# Antibody swaps against a Cro/Cl family regulator

The target is a Cro/Cl family transcriptional regulator from Betaproteobacteria, possibly shown as a single domain. Proteins of this family typically bind DNA through a helix-turn-helix.

Target sequence: MQNTSPVGCAAQFVGGLTVLARILEVAPPTVHEWKVGKRPVPAARCLAIELATKGTVTRKQLRPDDWHKYWPELAQAPANTAQAATETVAGQGA

The site is mostly helical: G8 to V14, L17 and T18, then P28 to V36. Loop residues T4, S5, G15, G16 and T56 border it. It mixes greasy patches (F13, L17, V36) with polar or charged residues (Q12, H32, K35).

The binder is an antibody Fv, with one heavy and one light variable domain, each numbered sequentially along its chain.

Starting binder sequence: VH: DVQLQESGPGLVKPSQSLSLTCSVTGYSITRDYNWSWIRQFPGNKLEWMGYIMFDGHTQFNPSLKSRFSITRDTSKNQFFLKLNSVTTEDTATYYCTRTDFQYFAMEFWGQGTSVTVSS VL: DIQLTQTTSSLSASLGDRVTISCRASQDIYKELNWYQQKPDGTVKLLIYYASSLQSGVPSRFTASGSGRDYSLAISNLEQEDIATYFCQQGDENPWTFGGGTKLEIK

At the start, the heavy chain covers Q12, F13 and T56, while the light chain covers L17, P28, P29 and H32. Structures and binding effects alike are calculated here; none was measured. Each round applies its swaps to the baseline, the best design so far.

## 1. Heavy D100N with light S53N

How should the heavy D100N / light S53N variant be ranked against the baseline in binding the target?

Above it, by prediction, so this variant becomes the baseline. Heavy D100, in CDR-H3, packs against target N3 and bonds to Q12 through its backbone. N100 keeps the backbone bond but loses N3. Light residue 53, in CDR-L2, has no lasting contact before or after. Heavy Y33 also leaves N3, and light Y49 leaves M1. The contacts don't explain the gain, and the two swaps can't be separated.

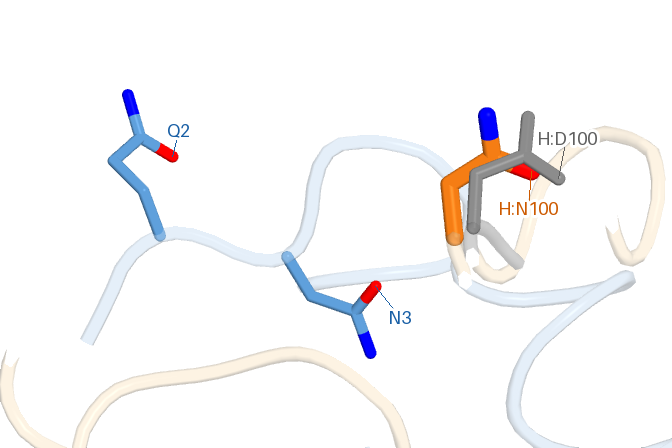
Heavy D100N with target residues Q2 and N3: old side chain gray, new one orange, target blue. Each close-up shows one of several predicted models, with close polar atoms joined by dashes; the text counts only contacts that most of the models share.

## 2. Heavy Q59L

Up, down, or flat: how does heavy Q59L affect binding?

Flat, according to the model, and the baseline stays. Q59, in CDR-H2, uses its side chain to bond to the backbone of target F13. L59 can't do that and only grazes Q12 and G15. Nearby, heavy H57 picks up a bond to F13's backbone. Leucine is also close to glutamine in size, so it may still fill the space.

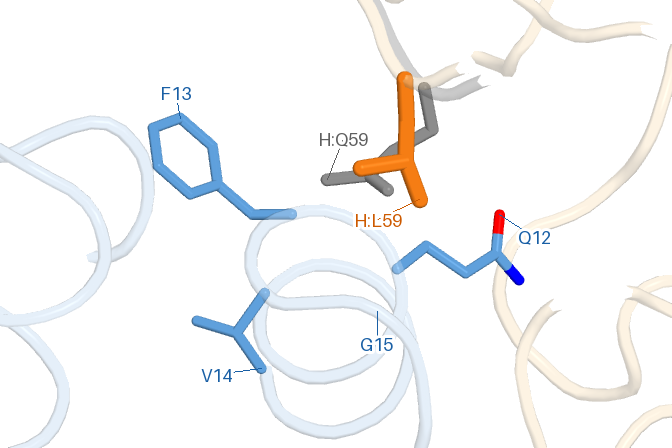
Close-up of heavy Q59L with target residues Q12, F13, V14 and G15.

## 3. Heavy R31S/H57Y

What would you expect heavy R31S/H57Y to do to the strength of binding, if anything?

Weaken it greatly, the prediction says; the baseline is unchanged. R31, in CDR-H1, only brushes target M1, and S31 has no stable contact. In CDR-H2, Y57 still packs on F13, as H57 did. But the whole pose moves: heavy M53 leaves F13, while F54 and D55 both lose T56. New contacts from heavy D32 to T4, Y103 to V36 and F104 to G8 don't compensate in the ranking. Losing the T56 edge may contribute, but neither swap can be singled out.

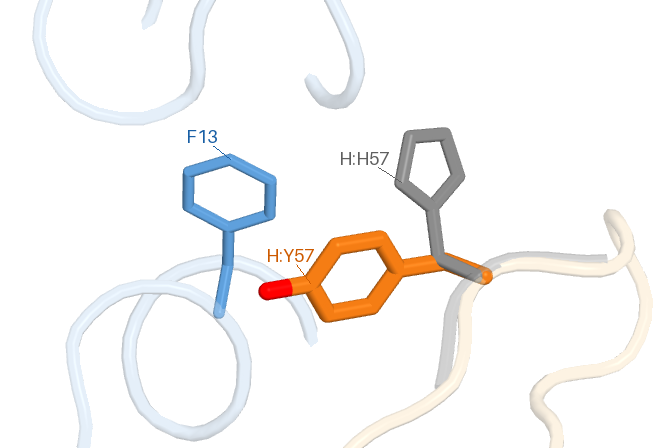
Heavy H57Y beside target F13, with the old binder laid onto the new pose.

## 4. Heavy F54D

With heavy F54D, does the binder become less sticky toward the target?

Yes, far less sticky, as modelled, so the baseline stands. F54, in CDR-H2, packs its ring on target C9 and T56. For D54 the model settles on no reliable pose, so its new contacts can't be read. The likely reason is that a small, negatively charged side chain is a poor substitute for a large, greasy ring.

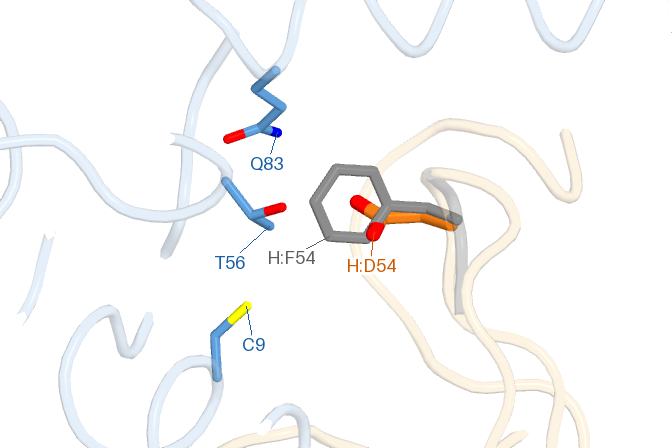
Heavy F54D laid onto the earlier design's pose, with target residues C9, T56 and Q83.

## 5. Heavy M53L/H57F

Good or bad for binding: heavy M53L/H57F?

Bad, by prediction, and the baseline is kept. Both positions are in CDR-H2 and both pack on target F13. F57 still does; L53 slips away and hardly meets C9 and Q12. The pose shifts too. Heavy D32 and F54 find N3, and D32 bonds to T4's backbone, but F54 leaves T56 and heavy Q102 loses its bonds to S5 and to K35's backbone. These losses may outweigh the gains, though the pair leaves the blame unassigned.

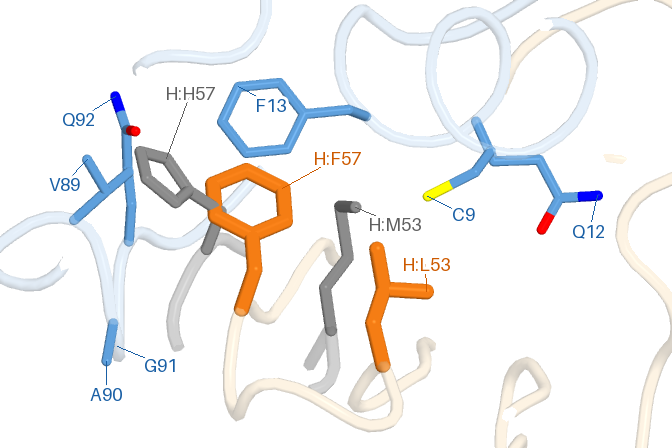
Heavy H57F and M53L with target residues C9, Q12, F13, V89, A90, G91 and Q92.

## 6. Heavy F54S

How should the heavy F54S variant be ranked against the baseline?

Far below it, the model predicts; no change is carried forward. The ring of F54 packs on target C9 and T56, whereas S54 has no durable contact. Heavy F101 also leaves G8, and Q102 drops its bonds to S5 and K35's backbone. New packing by heavy Y103 on K35, heavy F104 on A11 and light E93 on V19 doesn't rescue the ranking. Serine is probably too small and too polar to replace the ring.

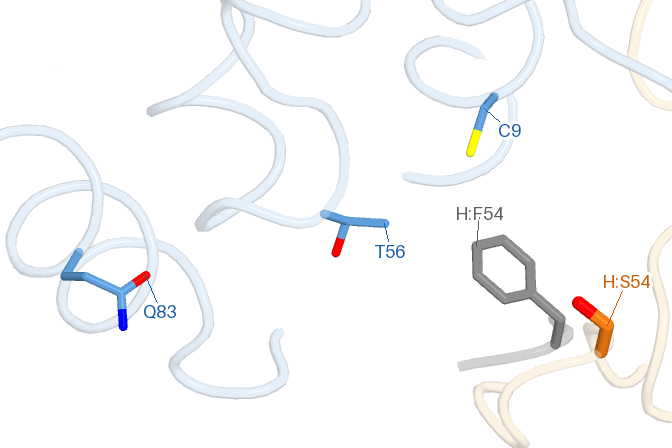
Close-up of heavy F54S with target residues C9, T56 and Q83.

## 7. Heavy N34S

Up, down, or flat: how does heavy N34S affect binding?

Up, by prediction, and this variant becomes the baseline. Residue 34, in CDR-H1, bonds to target Q12 both as asparagine and as serine. Around it, heavy M53 now packs on Q12, Q59 on G15 and F104 on G8. Three hydrogen bonds go: heavy F101's backbone to Q12, heavy Q102 to S5, and light D92 to L17, backbone to backbone. Perhaps the smaller serine keeps the key bond while letting its neighbors pack more closely.

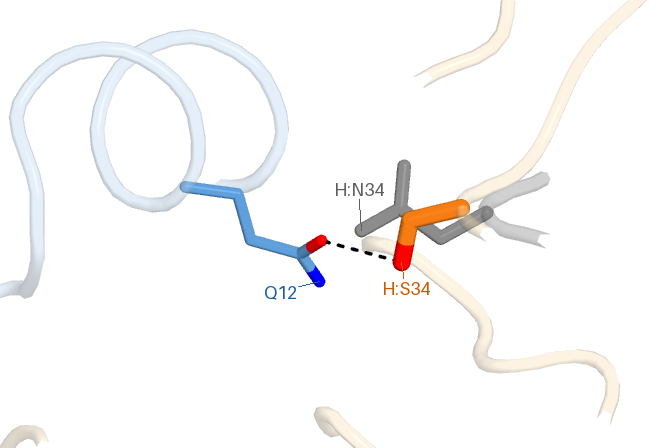
Close-up of heavy N34S with target Q12.

## 8. Heavy Q59G/M106A

What would you expect heavy Q59G/M106A to do to the strength of binding?

Weaken it, the computation suggests, leaving the baseline in place. Q59 bonds to F13's backbone and packs on G15; G59 does neither. M106, in CDR-H3, has no settled contact in either form. Light D92 and N94 gain backbone bonds to L17 and G15, but heavy N100 loses its backbone bond to Q12, heavy F104 its packing there, and light E32 its bond to H32. Glycine has no side chain to reach the target, a likely factor, though M106A isn't ruled out.

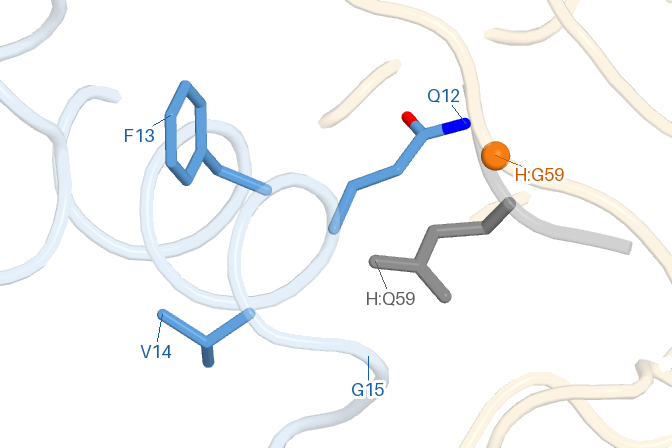
Close-up of heavy Q59G with target residues Q12, F13, V14 and G15.

## 9. Heavy H57N/Q59A

With heavy H57N/Q59A, does the binder become less sticky toward the target?

Yes, much less, in the model's estimate, so the baseline holds. N57 looks sound on paper: it packs on target F13 as H57 did and adds a bond to F13's backbone. A59, however, has no firm contact, so Q59's bond to F13 and packing on G15 both vanish. Alanine is probably too short to replace them, but the swaps came together and the size of the drop isn't fully explained.

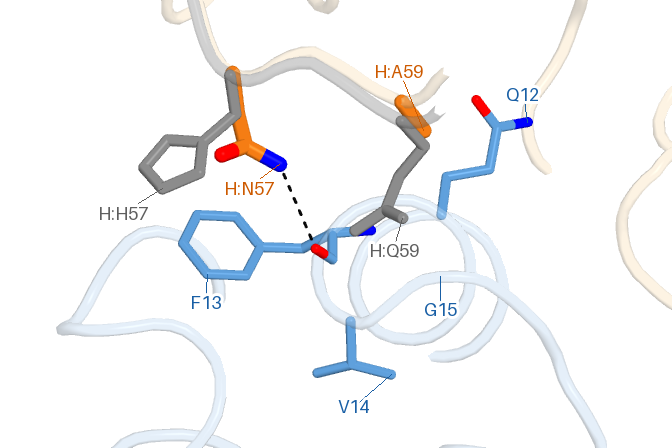
Heavy H57N and Q59A with target residues Q12, F13, V14 and G15.

## 10. Heavy D55N/Y103D

Good or bad for binding: heavy D55N/Y103D?

Good, by prediction, and the pair enters the baseline. In CDR-H2, N55 keeps D55's bond to target T56. In CDR-H3, Y103 gives up its packing on M1, and D103 sits only loosely near K35. Heavy F104 gains A11, and light D92 regains its backbone bond to L17, while heavy Q59 leaves G15 and light N94 loses a bond to G15's backbone. An acid near positively charged K35 may help, but the contact is faint and the credit is shared.

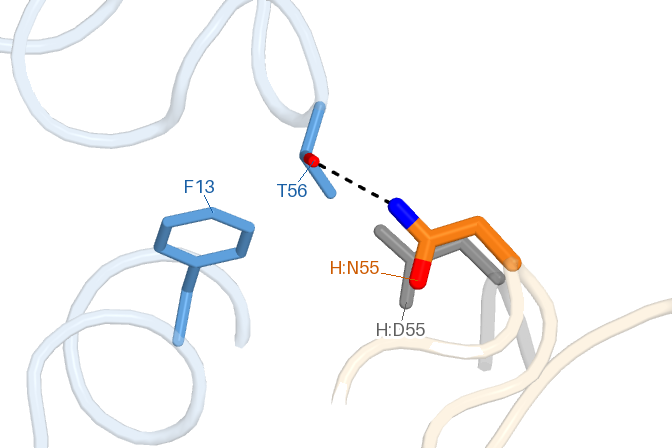
Close-up of heavy D55N with target residues F13 and T56.

## 11. Heavy N100D

How should the heavy N100D variant be ranked against the baseline?

Level with it, as predicted, so the baseline remains. This restores the starting residue in CDR-H3. Either way, residue 100 bonds to target Q12 through its backbone, which probably explains why the side chain matters little. The one other change is that heavy F104 leaves A11. The result hints that D100N alone may not account for the first round's gain, although the surrounding design has since changed.

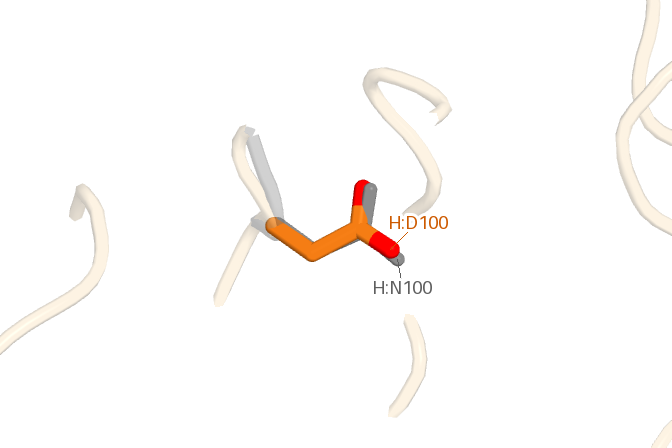
Close-up of heavy N100D, with no target residue near enough to be drawn.

## 12. Heavy F101V with light Y50G

Up, down, or flat: how does heavy F101V / light Y50G affect binding?

Down, the model says, and the baseline is retained. In CDR-H3, V101 still packs on target C9 and Q12 but loses G8. In CDR-L2, G50 loses Y50's packing on V36. Heavy Q102 also parts from S5 and K35's backbone, and F104 from G8. A new salt bridge from heavy D103 to K35, plus packing by heavy S34 on Q12 and light E93 on V19, isn't enough. Lost packing is a plausible cause, but which swap matters more is open.

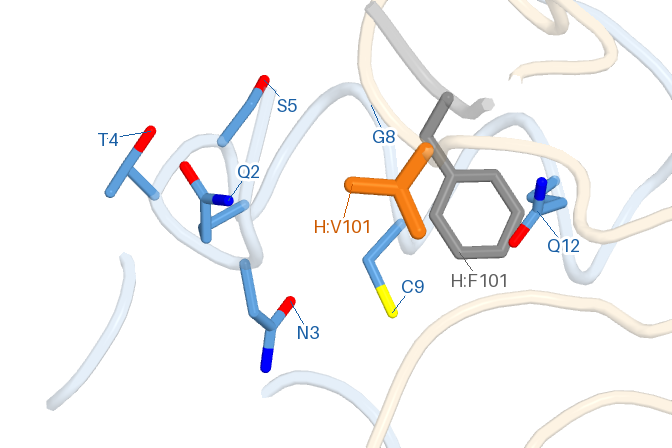
Heavy F101V with target residues Q2, N3, T4, S5, G8, C9 and Q12.

## 13. Heavy H57F with light D92F

What would you expect heavy H57F / light D92F to do to the strength of binding?

Probably nothing, by the model's ranking; the baseline stays. F57 packs on target F13 and K54 but loses H57's bond to F13's backbone. In CDR-L3, F92 packs on L17 and P28, giving up D92's backbone bond to L17 and its bond to H32. Elsewhere, heavy Q59 regains G15 and light Y30 and Y50 gain contacts with H32, while heavy F104 leaves A11, light Y30 leaves P28 and light E32 leaves L17. Greasy packing may be offsetting the lost polar bonds.

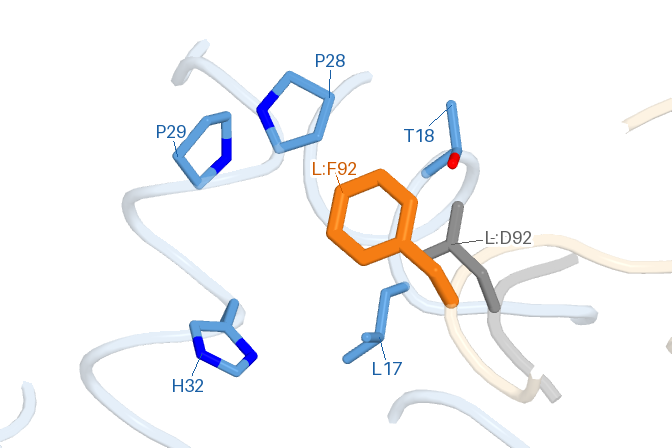
Close-up of light D92F with target residues L17, T18, P28, P29 and H32.

## 14. Heavy Y51R with light Y50F

With heavy Y51R / light Y50F, does the binder become less sticky toward the target?

Yes, drastically so, according to the prediction, and the baseline is untouched. Heavy Y51, in CDR-H2, packs on target Q12 and bonds to its backbone; light Y50 packs on V36. The variant has no trustworthy pose, so its contacts are unknown. Y51R exchanges a ring for a charged chain, while Y50F keeps its ring, so the heavy swap is the likelier culprit, though this pair doesn't prove it.

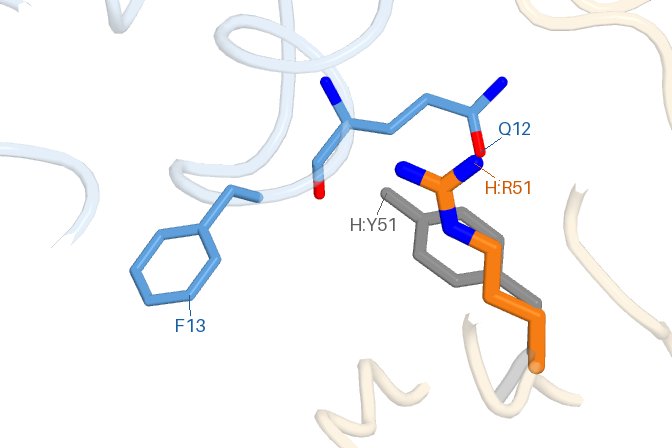
Heavy Y51R laid onto the earlier design's pose, with target residues Q12 and F13.

## 15. Heavy F104V with light Y50N

Good or bad for binding: heavy F104V / light Y50N?

Bad, by prediction; the baseline is unaltered. Heavy F104, in CDR-H3, spreads over target G8, A11, Q12, L17 and K35. V104 merely grazes Q12. Light N50 leaves V36 and only skims H32. The single gain is light W96 packing on G16. Two rings go and little replaces them, which may explain the loss without dividing it between the swaps.

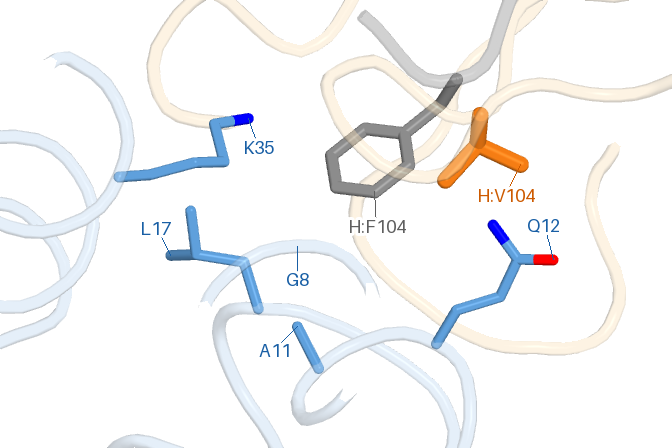
Close-up of heavy F104V with target residues G8, A11, Q12, L17 and K35.

## 16. Heavy F101G with light D92A

How should the heavy F101G / light D92A variant be ranked against the baseline?

About level, the model predicts, so nothing is carried forward. G101 has only fleeting contact where F101 packed on target G8, C9 and Q12. A92 keeps the backbone bond to L17 and adds backbone bonds to T18, but loses H32. The pose shifts: heavy F54 and N55 leave T56 and N100 leaves Q12, while heavy D32 bonds to the backbones of N3 and T4 and Q59 packs on G15. The new contacts may balance the old.

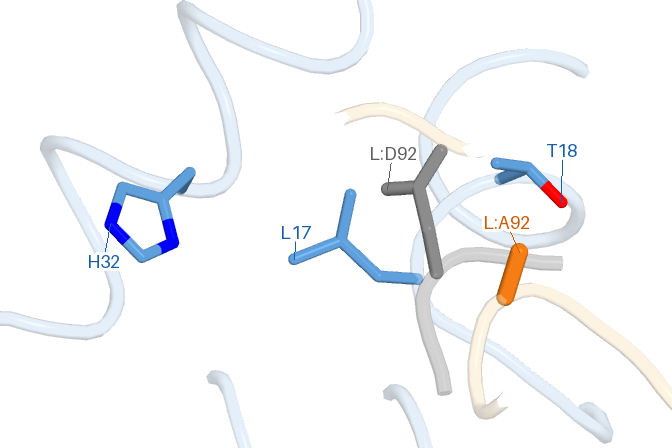
Close-up of light D92A with target residues L17, T18 and H32.

## 17. Heavy F104N with light Y30K

Up, down, or flat: how does heavy F104N / light Y30K affect binding?

Flat, by prediction, and the baseline stays put. N104 trades F104's broad packing for a hydrogen bond to target Q12. In CDR-L1, K30 still packs on H32 but not on P28 or P29. Heavy Q59 and light N94 gain contacts with G15; light E32 leaves L17, and light D92 loses its bonds to L17 and H32. The new polar bond to Q12 may help offset the missing ring.

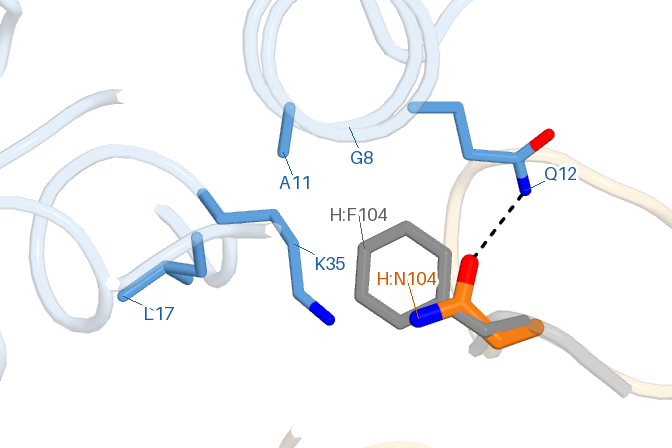
Close-up of heavy F104N with target residues G8, A11, Q12, L17 and K35.

## 18. Heavy Y51T/F101H

What would you expect heavy Y51T/F101H to do to the strength of binding?

Weaken it, the model indicates, so the baseline is kept. H101 packs on target G8, C9 and Q12 just as F101 did. T51 hardly meets Q12, losing Y51's packing and its bond to Q12's backbone. Heavy S34 and N100 also lose bonds to Q12, and Q102 leaves S5. Heavy Q59 bonds to Q12's backbone, S34 packs on Q12 and light E93 packs on V19, without closing the gap. The missing tyrosine ring is the likelier cause, though the swaps weren't tested apart.

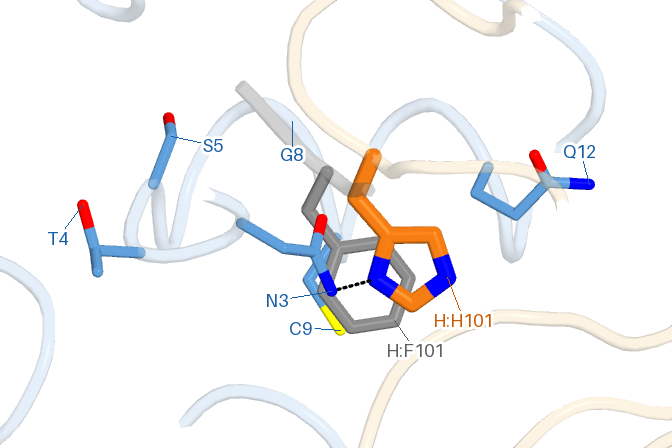
Close-up of heavy F101H with target residues N3, T4, S5, G8, C9 and Q12.

## The best design

The overall best is the baseline set in round 10. It carries heavy N34S, D55N, D100N and Y103D and light S53N, and it is predicted to bind far better than the start.

Final binder sequence: VH: DVQLQESGPGLVKPSQSLSLTCSVTGYSITRDYSWSWIRQFPGNKLEWMGYIMFNGHTQFNPSLKSRFSITRDTSKNQFFLKLNSVTTEDTATYYCTRTNFQDFAMEFWGQGTSVTVSS VL: DIQLTQTTSSLSASLGDRVTISCRASQDIYKELNWYQQKPDGTVKLLIYYASNLQSGVPSRFTASGSGRDYSLAISNLEQEDIATYFCQQGDENPWTFGGGTKLEIK

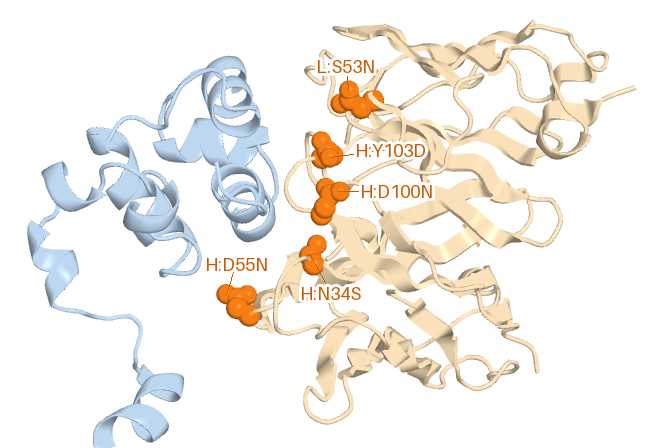
The whole final complex, target pale blue and binder pale orange, with side chains that differ from the start as orange spheres.

## What this target wants from a binder

The predictions favor a large, greasy ring at heavy 54, beside C9 and T56. This is the firmest lesson: aspartate and serine, each tested alone, both fall far behind. Even so, round 16 stays level after F54 leaves T56, so that one contact isn't indispensable.

At heavy 34, a small polar serine that still bonds to Q12 is favored over asparagine, again tested alone. At heavy 100, aspartate and asparagine rank alike, as the bond to Q12 comes from the backbone.

Heavy 51 seems to want its tyrosine against Q12: arginine and threonine both appear in losing pairs. Heavy 59 seems to need a side chain of some length near F13 and G15. Leucine alone is tolerated, while glycine and alanine sit in losing pairs.

Other positions are less settled. Light Y50 is worth keeping, since every replacement came in a losing pair, but none was tested alone. Heavy 57 can be phenylalanine in a level pair, yet it also appears in a losing one. Heavy 101 and 104 usually supply broad packing, but glycine and asparagine there each came in level pairs. Light 92 tolerates phenylalanine or alanine in such pairs too. The gains that came with D55N/Y103D and D100N/S53N remain shared.

What to avoid, then, is a small polar or charged side chain at heavy 54, and, more tentatively, loss of the ring at heavy 51 or of side-chain length at heavy 59.